# Fitting a minibinder to a Helicobacter surface protein

The surface this binder covers is made mostly of loops, with a stretch of helix at one edge. Tyrosines and a phenylalanine lie across it, among charged and polar side chains. It belongs to a Helicobacter protein annotated as "bacterial surface protein 26-residue", and the sequence here may be one domain of it.

Target sequence: MSKKIYKPQTKEELENLVNDESIHLGDIDTSAIDYMAFLFRDSTRKDFSGIESWDVSNVTNMGYMFSGAKFFNADISKWNVSKVTYMGYMFENAKSFNQPLNSWDVSNVTIMAYMFSGAKSFNQPLDSWDTSNVTNMAGMFGDATSFNQPLESWDISNVEYIAYMLSGAESFNQSLESWNLTIRERKICFG

The binder is a helical miniprotein of 64 residues.

Starting sequence: MSYEEAKDVLIALRDKGRAQALEFLGASNLPDEDRAKLREVLKDPNPSEEAIKRAGREYFDVDL

Backbone model:
């Protein structure tokens, strides 16, 4: 689409547009925005149609972006997230979210803490993710009760915080042997 | 204009606590002088909601 109606220049302008439910999300040219943290936090919006077309290629921070957005389930698999460094809490309690993310280039992300905490419907492969720059995975799948995907391919060598990463992930039944966790680390991870 | 990020650091402090606010601050693109102001706010381990709102208005002209 070469023509969109709105082209916000700041996160505040974008926030005002998305909070006006008379505005279709697909009418927003997001290409000037480099910061989207908290944008749909606790949103009660039910219709996210058009968000799939957003250009997020300049965004560096998506922390809390859909935290508590209980009806969010749009297919954002084609988003270019390659500049993002912070994804903490991004889908925390996004209870309906279950869309493919394996194609995302997350190689610049350093923080994934609580990213899917309470995302009770989420169960998509993430095994292609380059996690080598991630330092914090605390609570990442806490209470993600449907999640059951292989994670052994992940490079966790830079992870400093792993507490509660899989706490309450009741369906999770995959080997983590390749991570070489100590007994204490394994207890804290599942604690 | 950087008040957007400073506001979100203060929201993280209010809603998740000091550790999460410090983590979010570390990931921010805020100028050094604004980082320093937020670090002063974050020295209080248990600030009241009123103290957080006052810091937002006083340092960054934002309303939480």
């Amino acid at each position: 689409m070469s023509k969109k109606i709105y082209k916000p220049q700041t996160k505040e302008e974008l926030e005002n547009l998305v909070n006006d439910e008379s505005i279709h999300l697909g009418d927003i040219d997001t290409s000037a925005i480099d910061y989207m943290a908290f944008l749909f936090r606790d949103s009660t919006r039910k219709d996210f149609s058009g968000i799939e077309s957003w250009d997020v290629s300049n965004v560096t921070n998506m922390g809390y972006m859909f935290s508590g957005a209980k009806f969010f389930n749009a297919d954002i698999s084609k988003w270019n997230v390659s500049k993002v460094t912070y994804m903490g809490y991004m889908f925390e309690n996004a209870k309906s979210f279950n869309q493919p993310l394996n194609s995302w280039d997350v190689s610049n992300v350093t923080i994934m803490a609580y990213m899917f905490s309470g995302a009770k419907s989420f169960n998509q492969p993430l095994d292609s993710w380059d996690t080598s720059n991630v330092t914090n995975m605390a609570g990442m799948f806490g209470d993600a009760t449907s999640f059951n995907q292989p994670l052994e391919s992940w490079d966790i060598s830079n992870v400093e915080y792993i507490a509660y990463m899989l706490s309450g992930a009741e369906s999770f039944n995959q080997s983590l042997e390749s991570w070489n966790l100590t007994i204490r680390e394994r207890k804290i991870c599942f604690g | 204009m950087s008040y957007e990020e400073a506001k979100d650091v203060l929201i993280a402090l209010r809603d998740k606590g000091r550790a999460q606010a410090l983590e979010f601050l570390g990931a921010s693109n805020l100028p050094d002088e604004d980082r320093a102001k937020l670090r002063e706010v974050l020295k209080d381990p248990n600030p009241s909601e009123e103290a957080i709102k006052r810091a937002g208005r006083e340092y960054f002209d934002v309303d939480l």

Each candidate makes one replacement in the best design so far and is compared with that design. All structures and binding changes are computed, not measured.

## 1. D15->K

What is D15->K likely to do to binding?

Prediction: Likely diminish it greatly.

In the binder's first helix, D15 forms a salt bridge with target R41. Lysine reverses the charge, and the binder can no longer be placed reliably. Losing the attraction to R41 is the probable cause, perhaps compounded by repulsion.

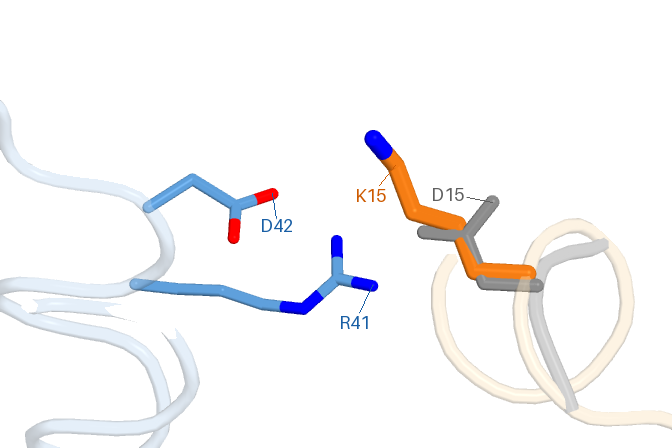
D15->K laid onto the earlier design's pose, with the old side chain gray, the new one orange, and target R41 and D42 blue. Here and below, any dashes link polar atoms that lie close in one sampled model; only those that persist from model to model count as bonds in the text.

## 2. E23->F

Does E23->F make the binder–target association less stable?

Prediction: Yes, association becomes far less stable.

E23, in the binder's second helix, hydrogen-bonds to target Y86 and N136 and rests against Y86 and I111. A phenylalanine side chain cannot make those hydrogen bonds, which may explain why this candidate has no convincing bound arrangement.

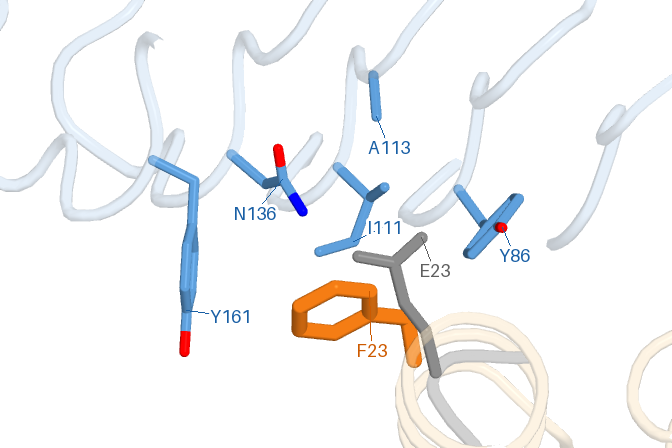
E23->F with target Y86, I111, A113, N136 and Y161.

## 3. D15->R

How does D15->R look for binding?

Prediction: Poor; binding deteriorates sharply.

Like lysine, arginine puts a positive charge where the binder's aspartate pairs with target R41. The pose again becomes uncertain, consistent with a need for the opposite charge here.

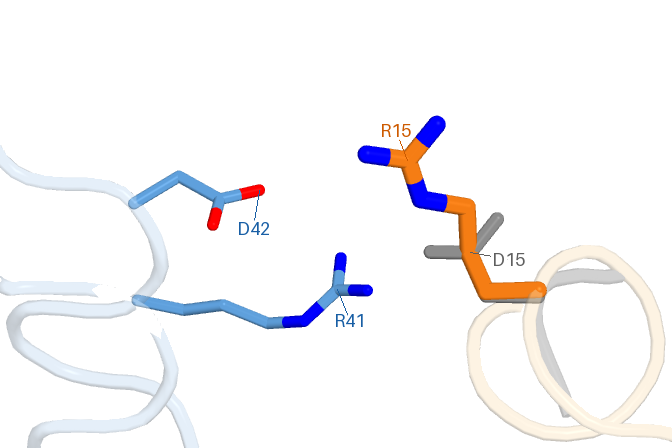
D15->R laid onto the earlier design's pose, beside target R41 and D42.

## 4. L42->V

What is L42->V likely to do to binding?

Prediction: Likely diminish it.

L42 sits in the binder's third helix and has no consistent contact with the target, yet valine leaves the docking uncertain. The contacts do not explain this. Valine is smaller and less suited to helices, so an effect on the binder's own fold is possible.

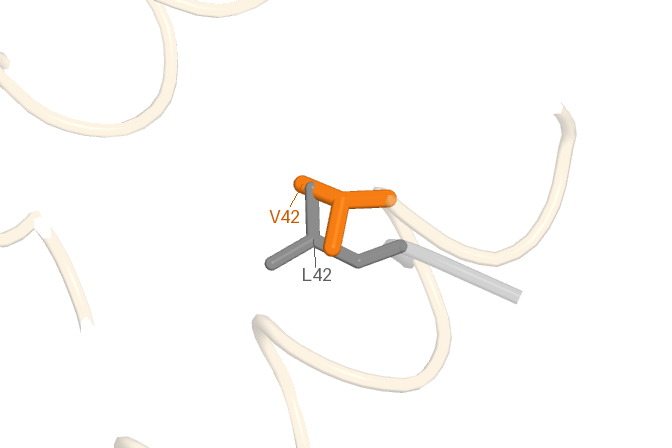
L42->V, with no target residue near enough to be drawn.

## 5. A27->L

Does A27->L destabilize the complex?

Prediction: Yes, the complex becomes much less stable.

A27, in the binder's second helix, lies against target Y86. Leucine offers more hydrophobic surface, but no dependable pose emerges to show where it goes. Its branched, nonpolar side chain may be a poor match for this patch.

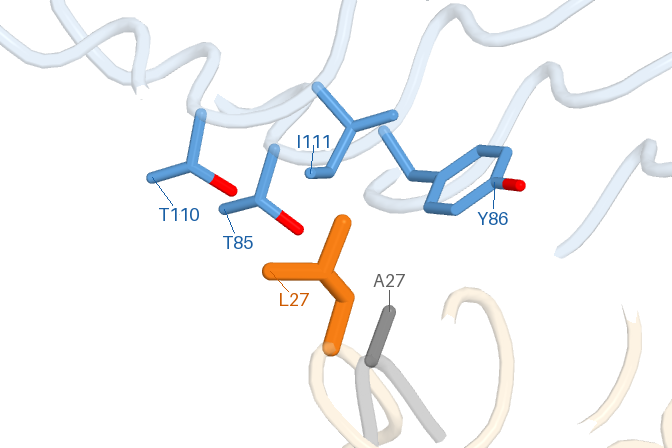
A27->L with target T85, Y86, T110 and I111.

## 6. D15->Q

How does D15->Q look for binding?

Prediction: Poor; binding falls a long way.

Glutamine is polar but neutral, so it cannot keep the salt bridge to target R41, and the binder's placement is again unreliable. Since a neutral residue also fares badly, avoiding repulsion seems insufficient: the aspartate itself appears to matter.

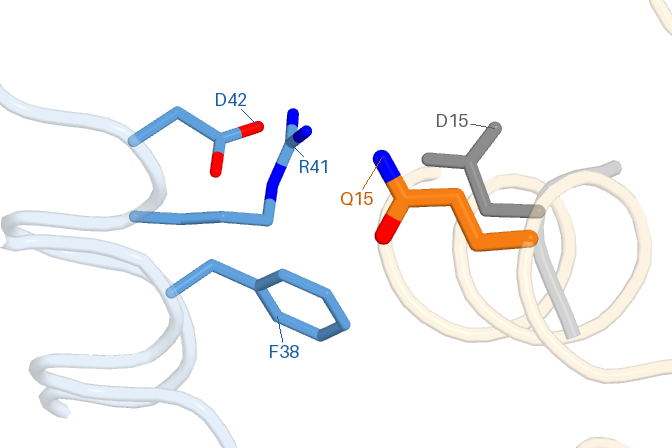
D15->Q with target F38, R41 and D42.

## 7. E5->L

What is E5->L likely to do to binding?

Prediction: Likely weaken it.

E5, early in the binder's first helix, leans on target Y35. Leucine is a plausible partner for an aromatic ring, but this candidate has no well-defined position on the target. The contacts leave the reason open.

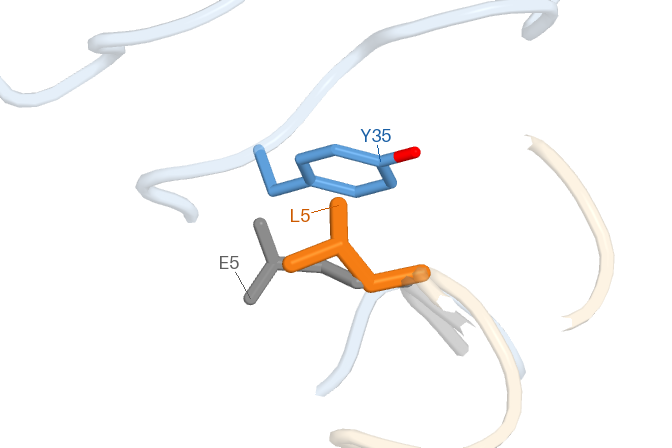
E5->L beside target Y35.

## 8. Y3->K

Does Y3->K make the association less stable?

Prediction: No, association becomes more stable.

Neither tyrosine nor lysine makes a lasting target contact from this spot in the binder's first helix. Elsewhere, binder F24 gains packing against target Y64. The benefit may be indirect, or may reflect a looser attraction to nearby target E12. Y3->K is carried forward.

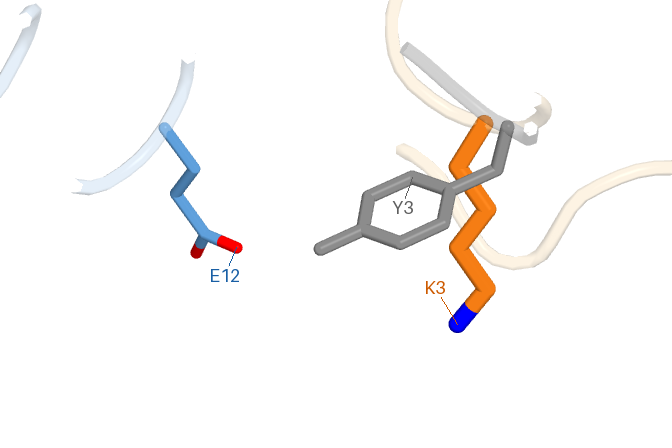
Y3->K near target E12.

## 9. D8->L

How does D8->L look for binding?

Prediction: Poor; binding deteriorates greatly.

From the binder's first helix, D8 forms a salt bridge with target K11, hydrogen-bonds to Y35 and touches Y35 and F38. With leucine, there is no trustworthy pose. Even beside aromatic rings, hydrophobic surface apparently cannot substitute for those polar interactions.

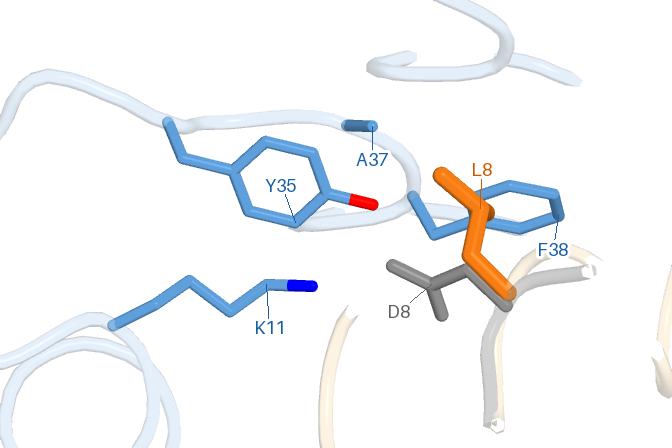
D8->L laid onto the earlier design's pose, with target K11, Y35, A37 and F38.

## 10. A27->Y

What is A27->Y likely to do to binding?

Prediction: Likely enhance it.

Where the binder's alanine reaches only target Y86, tyrosine lies against T85, Y86 and I111. It also hydrogen-bonds to target T110 and makes a backbone hydrogen bond with N61, although binder E4 loses its packing against target K11. Given leucine's result, the gain probably comes from a flat ring with a polar tip more than from bulk alone. A27->Y joins Y3->K in the best design so far.

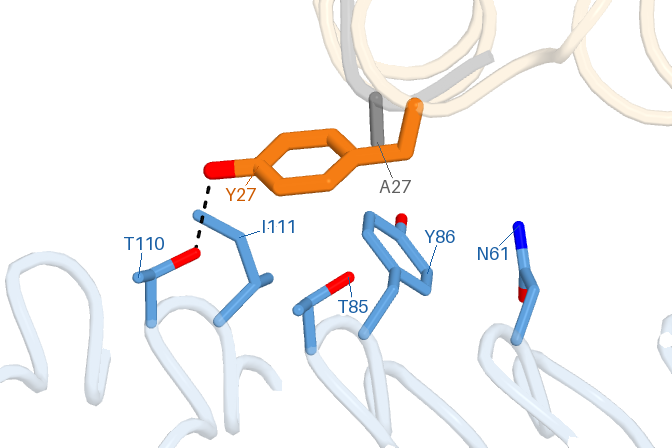
A27->Y with target N61, T85, Y86, T110 and I111.

## 11. E4->S

Does E4->S make the complex less stable?

Prediction: No, the complex gains stability.

In the best design so far, E4 of the first helix touches target E12 and holds its negative charge close to both E12 and E15. Serine keeps the packing, hydrogen-bonds to target K11 and E15, and makes a backbone hydrogen bond with E12. Trading repulsion for hydrogen bonds plausibly explains the gain.

Elsewhere, binder N29 gains a hydrogen bond to target D34, binder E23 loses its bond to target Y86, and binder D8 comes near the like charge of target E15. E4->S is kept alongside Y3->K and A27->Y.

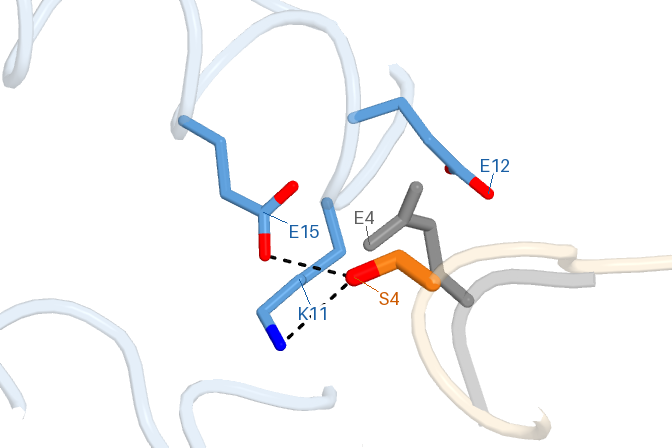
E4->S with target K11, E12 and E15.

## 12. K16->W

How does K16->W look for binding?

Prediction: Poor; binding drops steeply.

K16, in the binder's first helix, lies along target Y64 and Y89 and forms a salt bridge with E92. Tryptophan keeps that packing and extends it to target F38 and R41, but gives up the bridge. Binder I11 also loses contact with target R41.

Binder Q20 gains packing on target Y89, and binder E23 regains its hydrogen bond to target Y86. These additions apparently do not repay the loss of the charge pair.

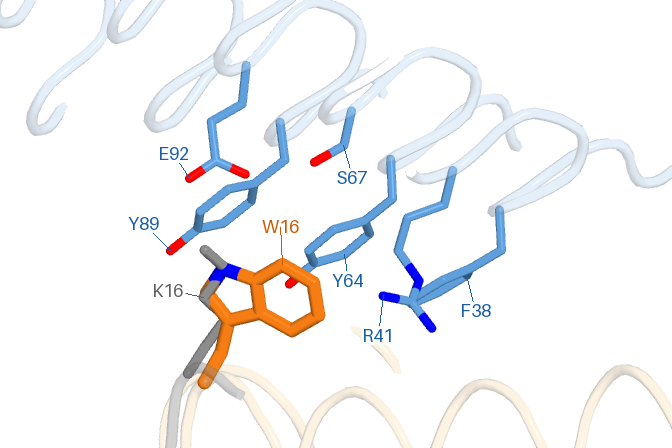
K16->W with target F38, R41, Y64, S67, Y89 and E92.

## 13. Q20->A

What is Q20->A likely to do to binding?

Prediction: Likely little or nothing.

Q20, in the binder's second helix, only grazes target Y89, and alanine just brushes Y64 and Y89. Binder E23 recovers its hydrogen bond to target Y86 without a clear benefit. The glutamine seems to contribute little, but the replacement offers no advantage and is not kept.

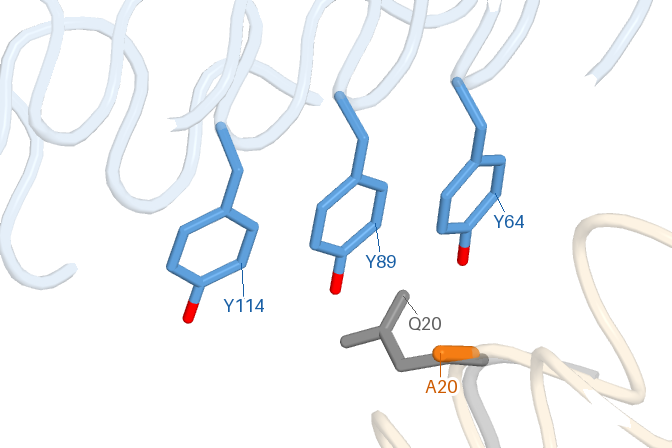
Q20->A with target Y64, Y89 and Y114.

## 14. Y27->K

Does Y27->K make the association less stable?

Prediction: Yes, far less stable.

Lysine still touches target Y86 and hydrogen-bonds to T110, but loses tyrosine's packing against T85 and I111 and the backbone bond with N61. This suggests that reaching T110 is insufficient without the ring's broad contact.

Other shifts may contribute. Binder I11 and N29 lose their respective contacts with target R41 and D34, while binder Q20 and F24 gain packing on target Y89 and N61.

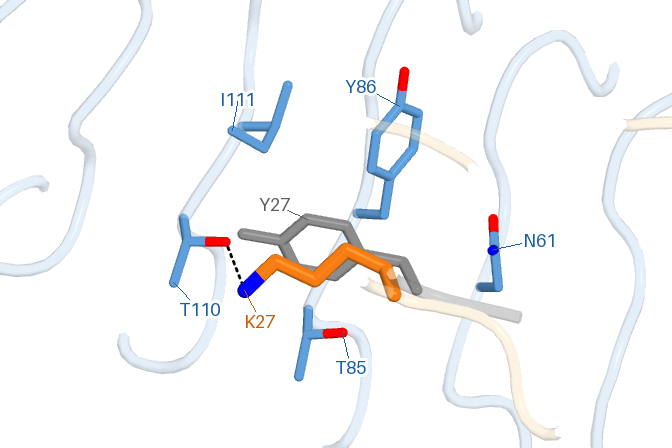
Y27->K with target N61, T85, Y86, T110 and I111.

## 15. F24->Y

How does F24->Y look for binding?

Prediction: Poor; binding deteriorates severely.

F24, in the binder's second helix, nestles among target A37, F38, Y64 and Y86. Tyrosine adds a hydrogen bond to target Y35 but loses the contact with Y64, while binder E23 regains its bond to target Y86. Fitting a hydroxyl into this largely aromatic pocket, away from water, may cost more than the new bonds return.

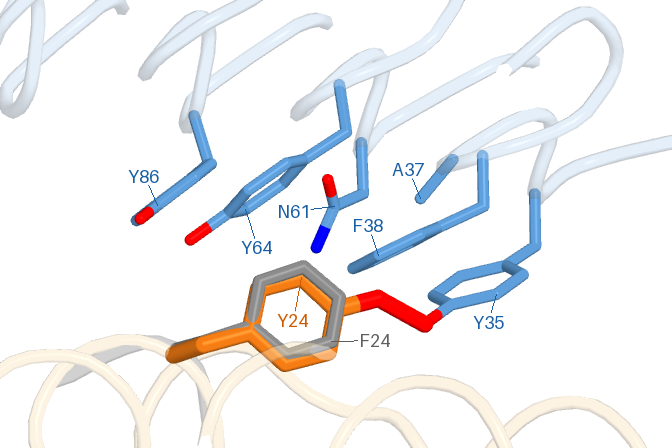
F24->Y with target Y35, A37, F38, N61, Y64 and Y86.

## 16. S28->Y

What is S28->Y likely to do to binding?

Prediction: Likely diminish it greatly.

S28 lies in the loop after the binder's second helix, in glancing contact with target Y35 and N61. With tyrosine, the binder cannot be positioned with confidence. The ring might crowd the interface or disturb the loop, though no reliable contacts are available to confirm either.

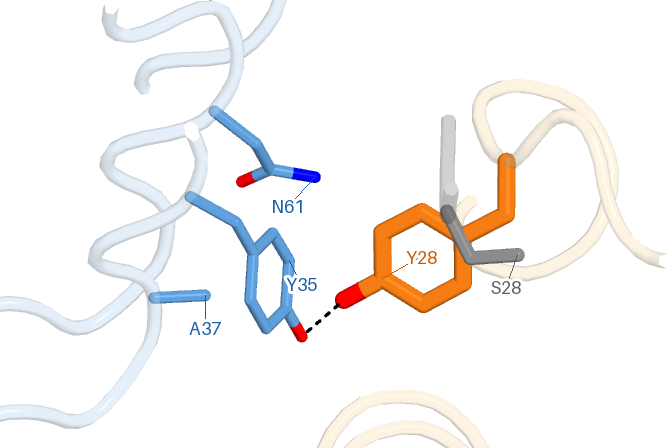
S28->Y with target Y35, A37 and N61.

## 17. A12->L

Does A12->L destabilize the association?

Prediction: Yes, association becomes less stable.

A12, in the binder's first helix, scarcely reaches target F38 and Y64. Leucine presses against both, but neighboring binder I11 loses its packing on target F38 and R41.

Binder Q20, E23 and F24 gain contacts with target Y89, Y86 and N61 respectively, and binder D8 is no longer close to target E15. Even so, the larger side chain seems to disrupt a better fit around I11.

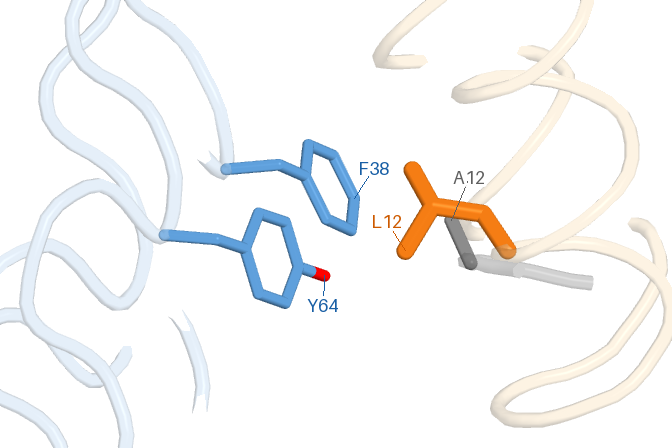
A12->L with target F38 and Y64.

## 18. N29->H

How does N29->H look for binding?

Prediction: Unremarkable, with binding about the same.

Binder loop residue N29 hydrogen-bonds to target D34. Histidine keeps that bond, adds a hydrogen bond to target T60 and rests against D34 and Y35. The cost of shedding water or ordering the loop may offset these extra contacts. The replacement is not carried forward.

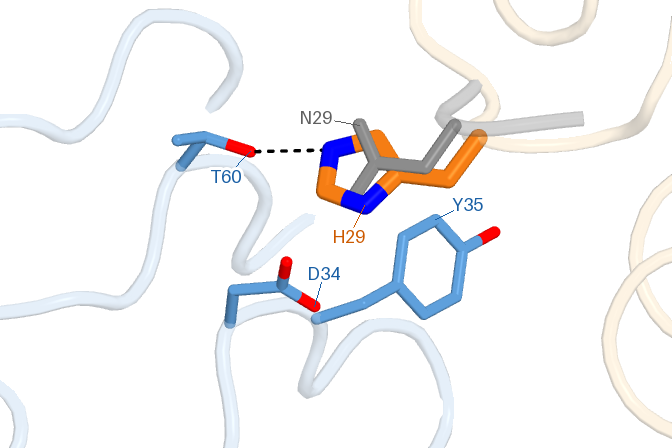
N29->H with target D34, Y35 and T60.

## What this target wants from a binder

The best design overall is candidate 11, which combines Y3->K, E4->S and A27->Y. Its predicted binding is far better than the starting design's, and its interface is modelled with confidence.

Final sequence: MSKSEAKDVLIALRDKGRAQALEFLGYSNLPDEDRAKLREVLKDPNPSEEAIKRAGREYFDVDL

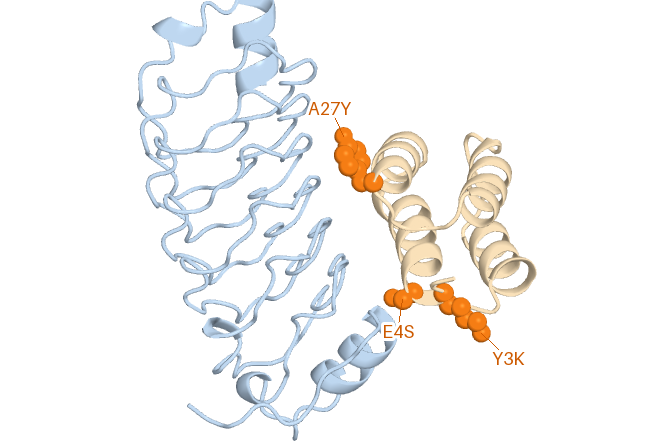
The whole final complex, with the target pale blue, the binder pale orange and the side chains that differ from the start as orange spheres.

Along the binder's first helix, the predictions favor complementary charges: D8 for target K11, D15 for target R41 and K16 for target E92. Near the target's acidic E12 and E15, they favor a small, neutral hydrogen-bonding residue, serine, at binder position 4. They also prefer lysine at position 3, whose only target contact in the final model is a backbone hydrogen bond with E12.

Along the second helix, they favor aromatic rings matched to their surroundings. Binder position 24 suits phenylalanine, nestled among target A37, F38, Y64 and Y86. Position 27 suits tyrosine, which covers target T85, Y86 and I111 while bonding to T110. Beside them, binder E23 supplies a hydrogen bond to target N136.

Binder positions 20 and 29 each tolerate the replacement tried. The predictions argue against removing the salt bridges, adding a hydroxyl to F24, or putting bulky residues in place of A12 and S28. They also disfavor leucine at 5 or 27, phenylalanine at 23, lysine at 27 and valine at 42. On this surface, matching charge and shape appears to count for more than simply adding contacts.